Minibinder design against an R3H domain-containing protein

A lone histidine stood out at the binding site of this R3H domain-containing protein, on a largely helical surface of leucines, valines and alanines interspersed with charged residues. The starting design was a 66-residue minibinder that met this surface with two helices. All structures and outcomes here were computed, and none rests on a binding experiment.

Target sequence: MTEAMEYEDEQLVEEQLVEEPVEGEEDDFEDIEEEGDIAADYLEELLDIVDMDGDIDIEVRNNRIYLSVFNDDDDNEELRHLVGRHGEVLEALQELVRLSVLAGNGTRSRLILDVAGYRAERREQLEKIAADAIEKVRATGRDEHLKPLSPYERKVVHDVVAAAGLYSESEGEGPRRHVVISLPEVGA

Starting binder sequence: RKRREKIIELFLFLNKQAKELLDYLEKKYANGKMSEREYRRLARRMLPVESAFLERYREFEERERQ

The two are predicted to dock like this:
Amino acid sequence: MTEAMEYEDEQLVEEQLVEEPVEGEEDDFEDIEEEGDIAADYLEELLDIVDMDGDIDIEVRNNRIYLSVFNDDDDNEELRHLVGRHGEVLEALQELVRLSVLAGNGTRSRLILDVAGYRAERREQLEKIAADAIEKVRATGRDEHLKPLSPYERKVVHDVVAAAGLYSESEGEGPRRHVVISLPEVGA
Amino acid sequence: RKRREKIIELFLFLNKQAKELLDYLEKKYANGKMSEREYRRLARRMLPVESAFLERYREFEERERQ
Repeated sequence: MTEAMEYEDEQLVEEQLVEEPVEGEEDDFEDIEEEGDIAADYLEELLDIVDMDGDIDIEVRNNRIYLSVFNDDDDNEELRHLVGRHGEVLEALQELVRLSVLAGNGTRSRLILDVAGYRAERREQLEKIAADAIEKVRATGRDEHLKPLSPYERKVVHDVVAAAGLYSESEGEGPRRHVVISLPEVGA
Repeated sequence: RKRREKIIELFLFLNKQAKELLDYLEKKYANGKMSEREYRRLARRMLPVESAFLERYREFEERERQ
């Protein structure tokens, strides 16, 4: 007799405690957990087969998976071979992991893979390059043309320029595509 | 053994993994489980992946021969 009353009270309390999630976010959250598990499992298996030591960290931000592979015991020395001189191996490995997720559950993953802290270190370098160019633009008033950068690298620079209150745009095609930094248009 | 031999084996293994995934995609397409447009798009994404691993393998192999 009282069981029905307890059951209804439990349901009401849970309904009140549950925040109303955005529909897309809840669905994405469930898909993203399986996506991350598949990707991490693939990476762990790959490291084991090639006899490399590494720890894998998984973080979910803005409905995107961020995977980080690192080994603090040797200051990431061995893992840097998975990055390459200009990050080209890392980019290739990222695509490989994304395809392993597709093969595992049909998901077209947008995960970001970092190895040995490369993306964090590269971001710092690009922020400094952008800051130096911004100083030159402020001092001379002339546009600054950066060397060609990848799409991700150009985004880092664009974000730095925007935060500094200057203007930037990408020019060129393919491997020649680069950022141009300029003063914002003054209400002329 | 030598660090260079391990690195060469690494890139050969990664290239093999890329080829196996390309074979998986081809099988999906051949079995009617993937459209031609989707298959071509995914296969095109894998071209630079294969090239990157193969270029690193050749670079290390050339150094060993010299």

In the starting model, the binder's first helix ran from target Glu77 and His81, past Val50 and Leu46, to Leu99 and Ala103. Its second helix covered target Val89, Ala92 and Leu96 and formed salt bridges with Glu95 and Arg108. Each variant was made from the best design so far, called the incumbent, and compared with it. All mutations were in the binder.

1. Carrying Glu9 to Phe, Ala52 to Val and Phe60 to Tyr, the modelled complex appeared far more stable than the starting one. Glu9 had lacked a steady partner, whereas Phe9 lay against target Ile49 and Val50. Ala52 had only grazed target Glu88 and Ala92; valine settled against them and Val89. Tyr60 gained packing and a hydrogen bond with target His81. Each plausibly filled unused space, though their shares could not be separated. This variant became the incumbent.

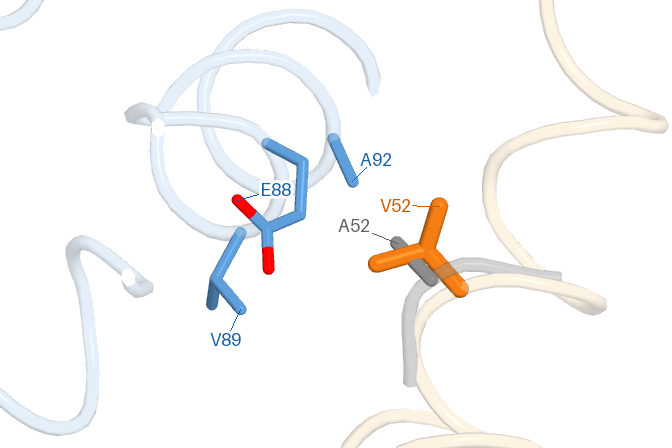
Ala52 to Val by target Glu88, Val89 and Ala92, with the old binder laid onto the new pose; close-ups show old side chains in gray, new ones in orange and target residues in blue. Dashes in these pictures mark polar contacts in a single prediction; some don't hold up in repeat predictions, and the text doesn't count them.

2. Phe53 to Ile with Tyr60 to Phe was predicted to make the binder far less potent. No reliable pose emerged. Phe53 had covered target Ala92 and Leu96, which the shorter isoleucine may have struggled to span, and Phe60 lacked the hydroxyl for bonding to target His81.

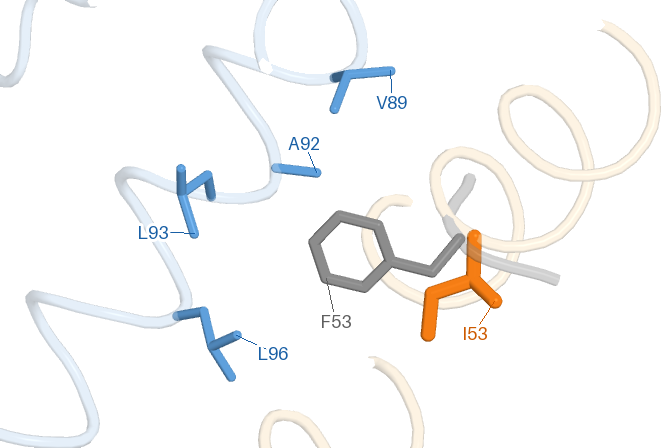
Phe53 to Ile on the incumbent's pose, near target Val89, Ala92, Leu93 and Leu96.

3. With Phe13 to Ser, Leu21 to Gln and Arg41 to Thr, the complex was expected to form far less readily, and its geometry was uncertain. Phe13 had rested on target Leu46 and Ile49, and Leu21 on target Leu96 and Leu99. Polar replacements probably sacrificed more burial than could be repaid by removing Arg41's positive charge from beside target Arg108.

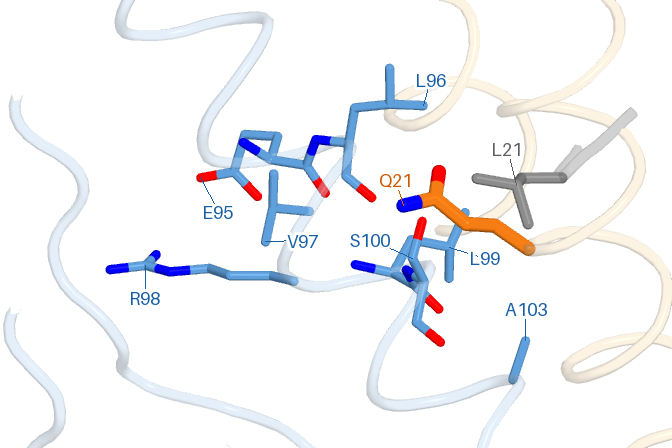
Leu21 to Gln on the incumbent's pose, near target Leu96, Leu99 and Ser100.

4. Carrying Leu14 to Ala and Arg45 to Lys, the complex appeared far less stable in prediction, with no dependable binding mode. Alanine may have left a gap where Leu14 had touched target Leu46. Lysine kept the charge that had paired with target Glu95, but lacked arginine's reach and broad hydrogen-bonding group.

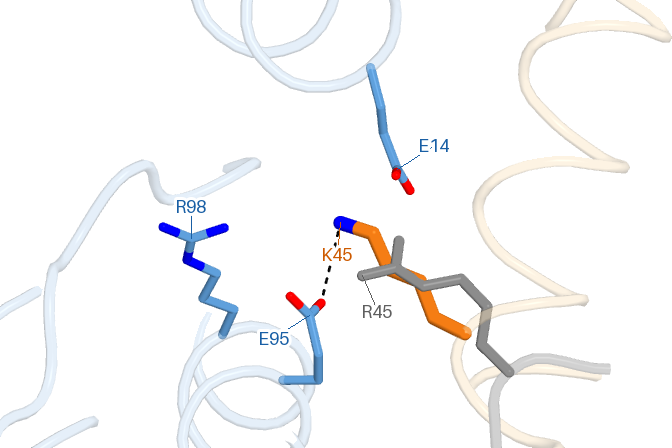
Arg45 to Lys, with target Glu14, Glu95 and Arg98.

5. Ala18 to Val, Arg41 to Phe and Met46 to Leu left predicted potency about equal. Val18, like alanine, only brushed target Leu96. Phe41 traded an unfavorable approach to target Arg108 for contact with target Leu12, while Leu46 kept methionine's contact with target Leu99 but lost that with Glu95. Small gains and losses may have cancelled, and the incumbent stayed.

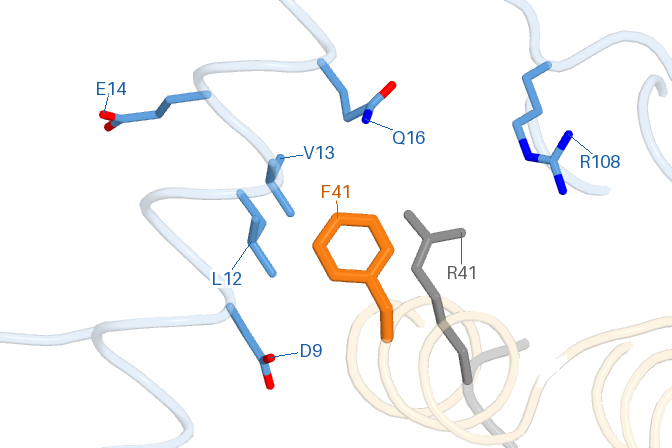
Arg41 to Phe, with target residues including Leu12 and Arg108.

6. After Arg41 to Glu, Val49 to Phe and Phe53 to Val, the complex was predicted to form far less readily. The binder could not be placed with confidence. Glu41 might have complemented target Arg108, but the other mutations swapped large and small side chains around target Ala92. Phenylalanine probably crowded Val49's spot by target Glu95, while Val53 may have fallen short of target Leu96.

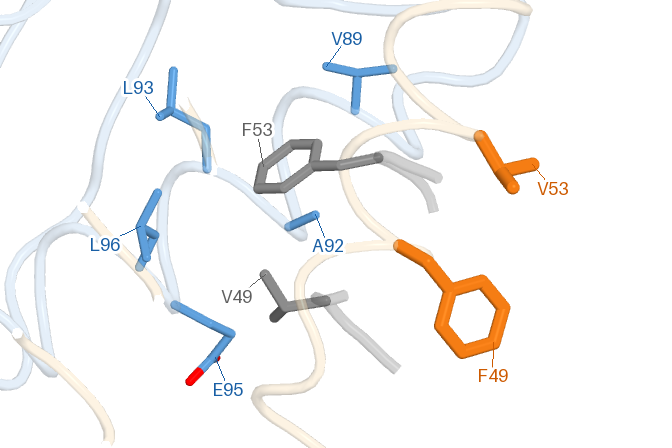
Val49 to Phe and Phe53 to Val on the incumbent's pose, near target Ala92, Glu95 and Leu96.

7. With Leu10 to Trp, Glu38 to Asp and Tyr60 to Leu, the computed complex looked far less stable and had no trustworthy pose. Tryptophan may have been too large for Leu10's place against target Val50 and Leu82. Aspartate shortened the side chain that had bridged to target Arg108, and Leu60 could not hydrogen-bond to target His81.

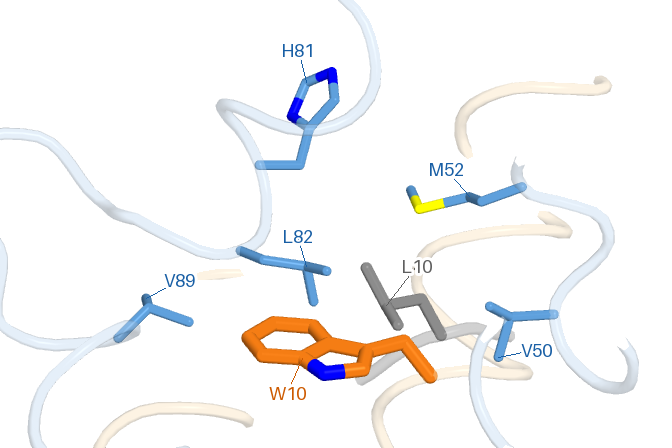
Leu10 to Trp on the incumbent's pose, near target Val50, His81 and Leu82.

8. Leu14 to Glu and Glu38 to Arg rendered the binder far less potent in prediction, leaving its placement unresolved. Both introduced awkward charges: an acid where leucine had met target Leu46, and a base where glutamate had paired with target Arg108. Either could have been responsible.

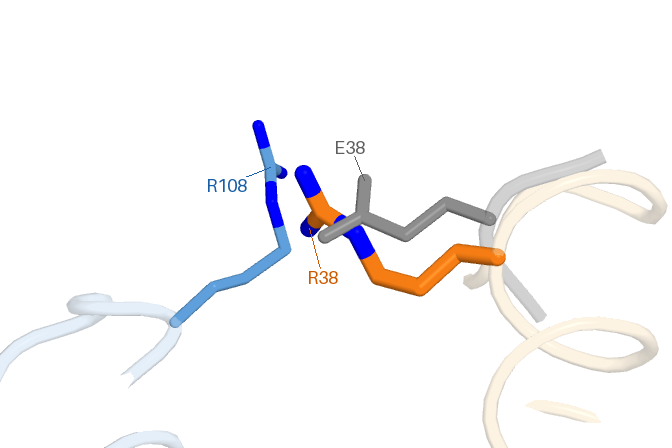
Glu38 to Arg on the incumbent's pose, beside target Arg108.

9. Given Phe13 to Val and Val49 to Leu, the complex was expected to form far less readily. Although both were hydrophobic exchanges, no convincing pose resulted. Val13 probably covered less of target Leu46 and Ile49, and Leu49 may have been too long to sit against target Ala92 and Glu95.

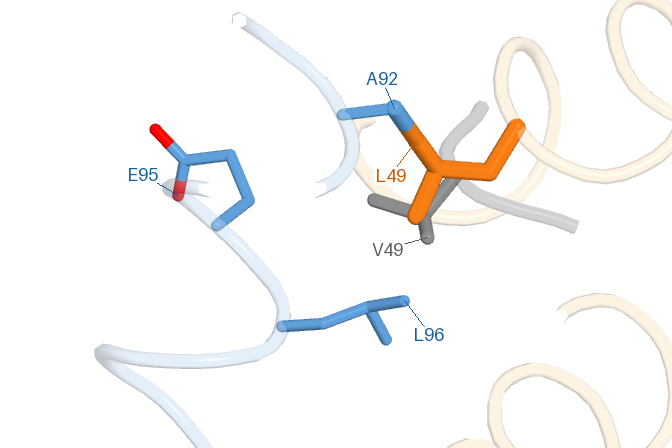
Val49 to Leu, with target Ala92, Glu95 and Leu96.

10. Carrying Gln17 to Ile and Arg45 to Glu, the modelled complex appeared far less stable, and its arrangement was doubtful. Gln17 had touched target Leu96 and hydrogen-bonded to target Tyr42, a bond isoleucine could not make. Glu45 might have suited target Arg98, but presumably turned the attraction to Glu95 into repulsion.

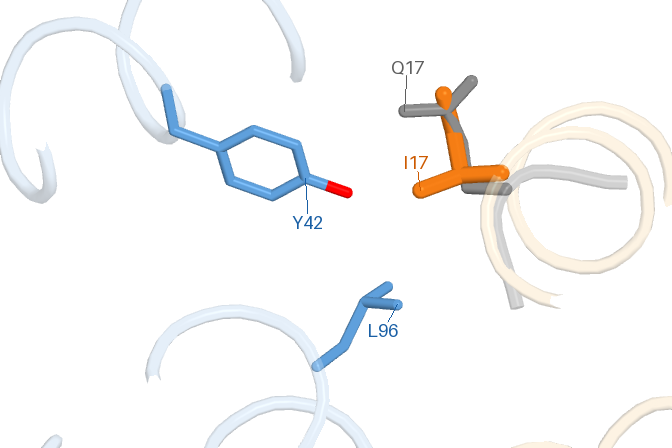
Gln17 to Ile on the incumbent's pose, near target Tyr42 and Leu96.

11. Leu21 to Tyr with Met46 to Tyr made the binder far less potent by prediction. Both rings touched target Leu99, and Tyr46 added a hydrogen bond to target Glu95, but the pose shifted. Binder Leu14 met target Leu96 as position 21 left it, while Gln17 lost its bond to target Tyr42 and Tyr60 parted from target His81. The added bulk seemingly bought local contacts at the expense of distant ones.

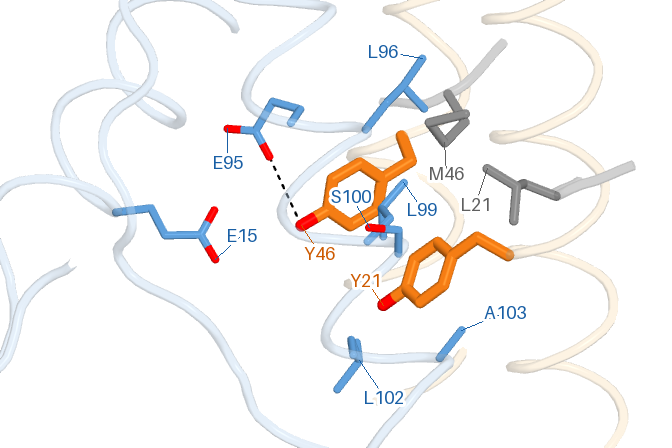
Leu21 to Tyr and Met46 to Tyr, with target residues including Glu95, Leu96 and Leu99.

12. After Ile7 to Val, Arg45 to Met and Arg56 to His, the complex was predicted to form far less readily, without a credible pose. Valine trimmed the side chain lying against target His81. The other mutations removed the arginines that had paired with target Glu95 and Glu88, probably weakening the second helix's hold.

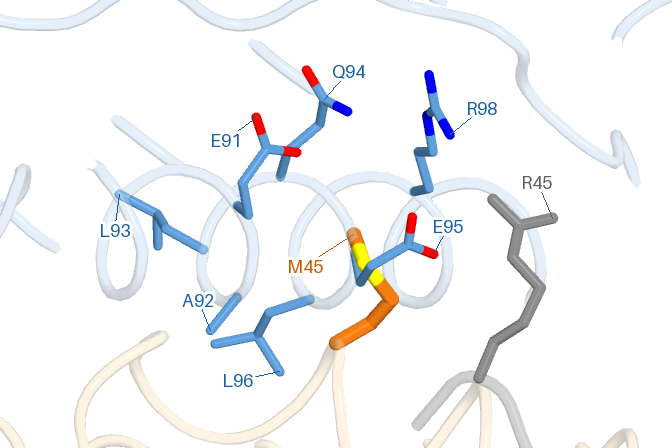
Arg45 to Met on the incumbent's pose, near target Glu91, Glu95 and Arg98.

13. Carrying Leu25 to Ile, Arg45 to Ala and Val52 to Ala, the computed complex appeared far less stable and could not be oriented reliably. Isoleucine reshaped a side chain that had touched target Leu99. Ala45 could not pair with target Glu95, and Ala52 likely reopened the space beside target Glu88, Val89 and Ala92.

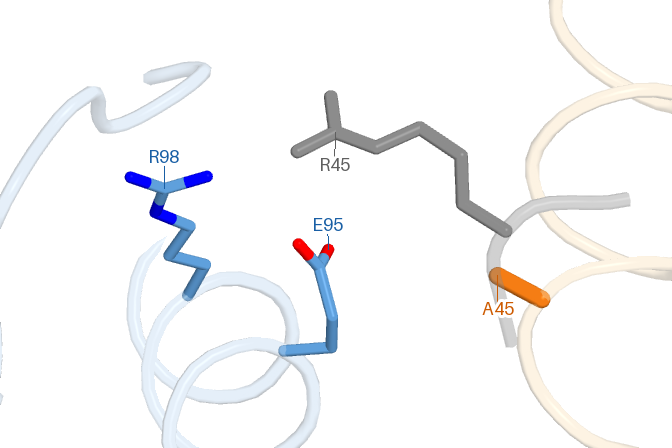
Arg45 to Ala on the incumbent's pose, near target Glu95 and Arg98.

14. Leu25 to Phe and Met46 to Leu made the binder more potent in prediction. Position 25 moved from target Leu99 to Leu102 and Ala103, while binder Leu46 stayed on Leu99 and Arg45 joined it. Binder Gln17 and Leu21 lost touch with target Leu96, and Glu38 kept its salt bridge to target Arg108 but not its packing. Met46 to Leu had appeared in the neutral variant 5, hinting that the ring mattered more, though neither mutation was tested alone. Both passed into the new incumbent.

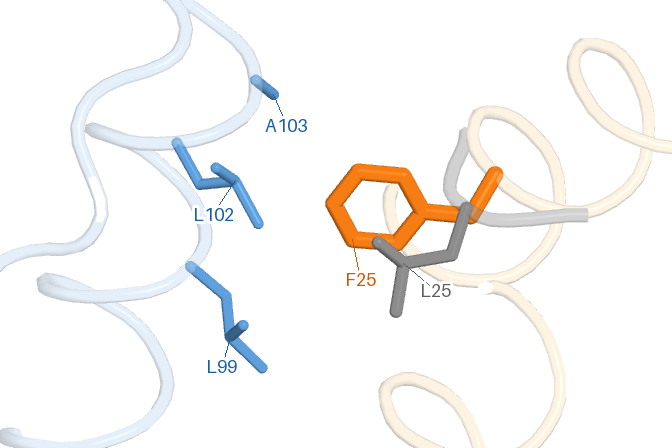
Leu25 to Phe, with target Leu99, Leu102 and Ala103.

15. With Leu10 to Gln and Leu21 to Ser, the complex was expected to form far less readily, and no pose was well supported. Leu10 had lain against target Val50 and Leu82, and Leu21 against target Leu99. Polar groups presumably suited both oily patches poorly.

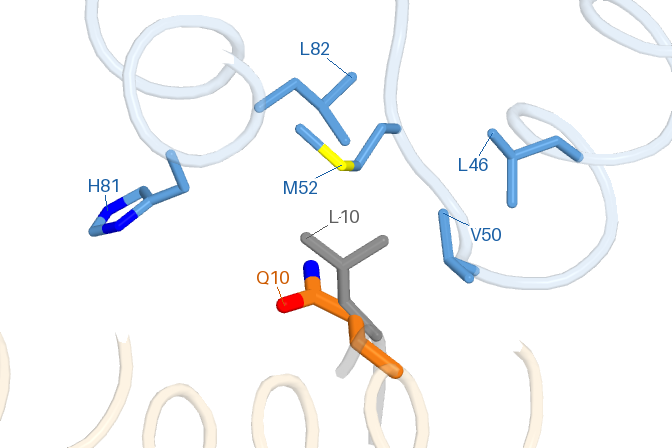
Leu10 to Gln on the incumbent's pose, near target Leu46, Val50 and Leu82.

16. Carrying Glu38 to Trp, Leu46 to Ala and Arg56 to Glu, the modelled complex appeared less stable. Trp38 exchanged a salt bridge for packing against target Leu102 and Arg108, Ala46 hardly reached target Leu99, and Glu56 faced its own charge on target Glu88. Binder Arg45 left Leu99, and Tyr60 lost its bond to target His81. Fresh contacts from binder Gln17, Leu21 and Phe25 to target Leu96, Ser100 and Leu99, respectively, apparently failed to compensate.

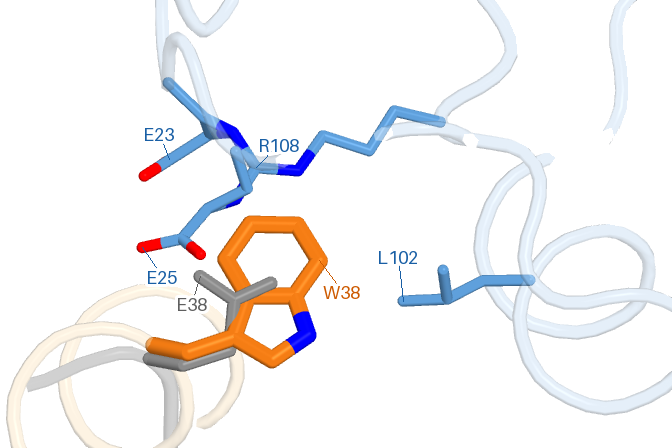
Glu38 to Trp by target Leu102 and Arg108, with the old binder laid onto the new pose.

17. Arg3 to Lys and Tyr24 to Arg left the binder about equally potent in prediction. Lys3 preserved the salt bridge to target Glu77, and Arg24 replaced tyrosine's packing against target Ala103 with a hydrogen bond to its backbone. These looked like even trades, and the incumbent stayed.

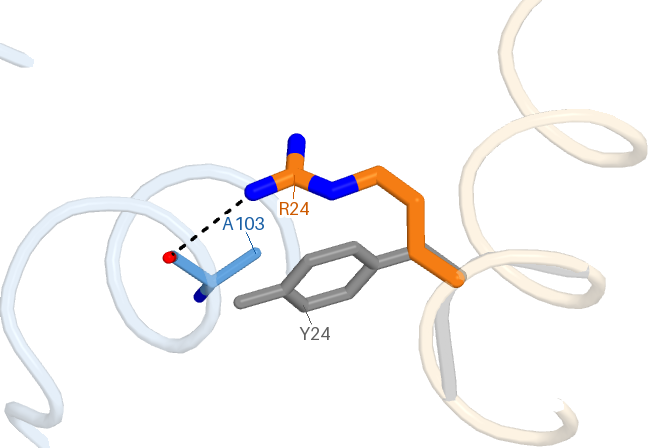
Tyr24 to Arg by target Ala103, with the old binder laid onto the new pose.

18. After Glu20 to Met and Leu42 to Tyr, the complex was predicted to form about as readily. Position 20 remained without a steady partner. Binder Tyr42 kept leucine's contact with target Leu102 and added a hydrogen bond to target Arg108, while Gln17 regained target Leu96. The contacts did not explain the lack of gain, and neither mutation was kept.

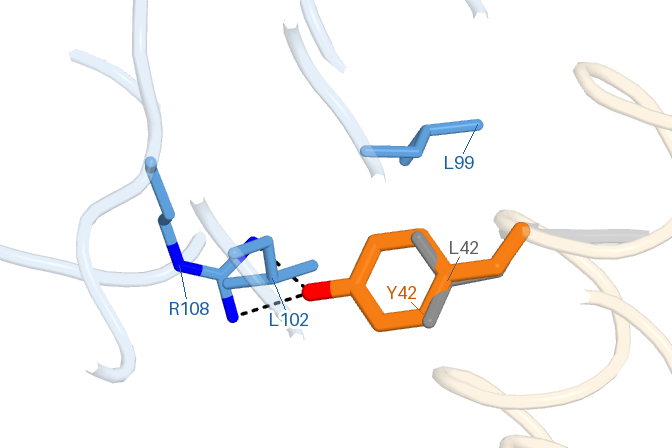
Leu42 to Tyr by target Leu99, Leu102 and Arg108, with the old binder laid onto the new pose.

The best design was variant 14, which combined Glu9 to Phe, Leu25 to Phe, Met46 to Leu, Ala52 to Val and Phe60 to Tyr. It had a confidently modelled interface and was predicted to bind far better than the start.

Final binder sequence: RKRREKIIFLFLFLNKQAKELLDYFEKKYANGKMSEREYRRLARRLLPVESVFLERYREYEERERQ

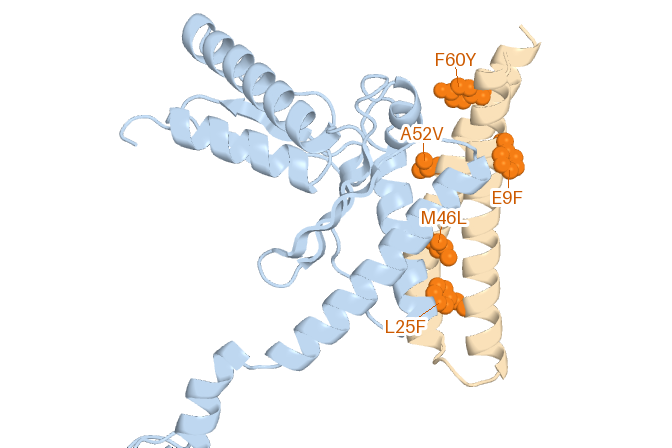
The final complex, with the target pale blue, the binder pale orange and side chains differing from the start as orange spheres.

Overall, the predictions favored a closely fitted hydrophobic face, although the grouped mutations left each position's role an inference. On the first helix, this meant binder Phe9, Leu10, Phe13 and Leu14 over target Leu46, Ile49, Val50 and Leu82, with Leu21 on target Leu99 and Phe25 reaching Leu102 and Ala103. On the second, it meant Leu46 on target Leu99, compact valines at 49 and 52 around target Ala92, and Phe53 extending to target Leu96.

The favored polar partners were binder Tyr60 for target His81, Arg45 and Arg56 for target Glu95 and Glu88, and Glu38 for target Arg108. Binder positions 3, 18, 20, 24, 41 and 42 tolerated the substitutions in the neutral variants. The predictions argued against polar or smaller side chains at 10, 13, 14, 21 and 53, extra bulk at 10 and 49, tyrosines together at 21 and 46, and disrupting the salt bridges of the second helix.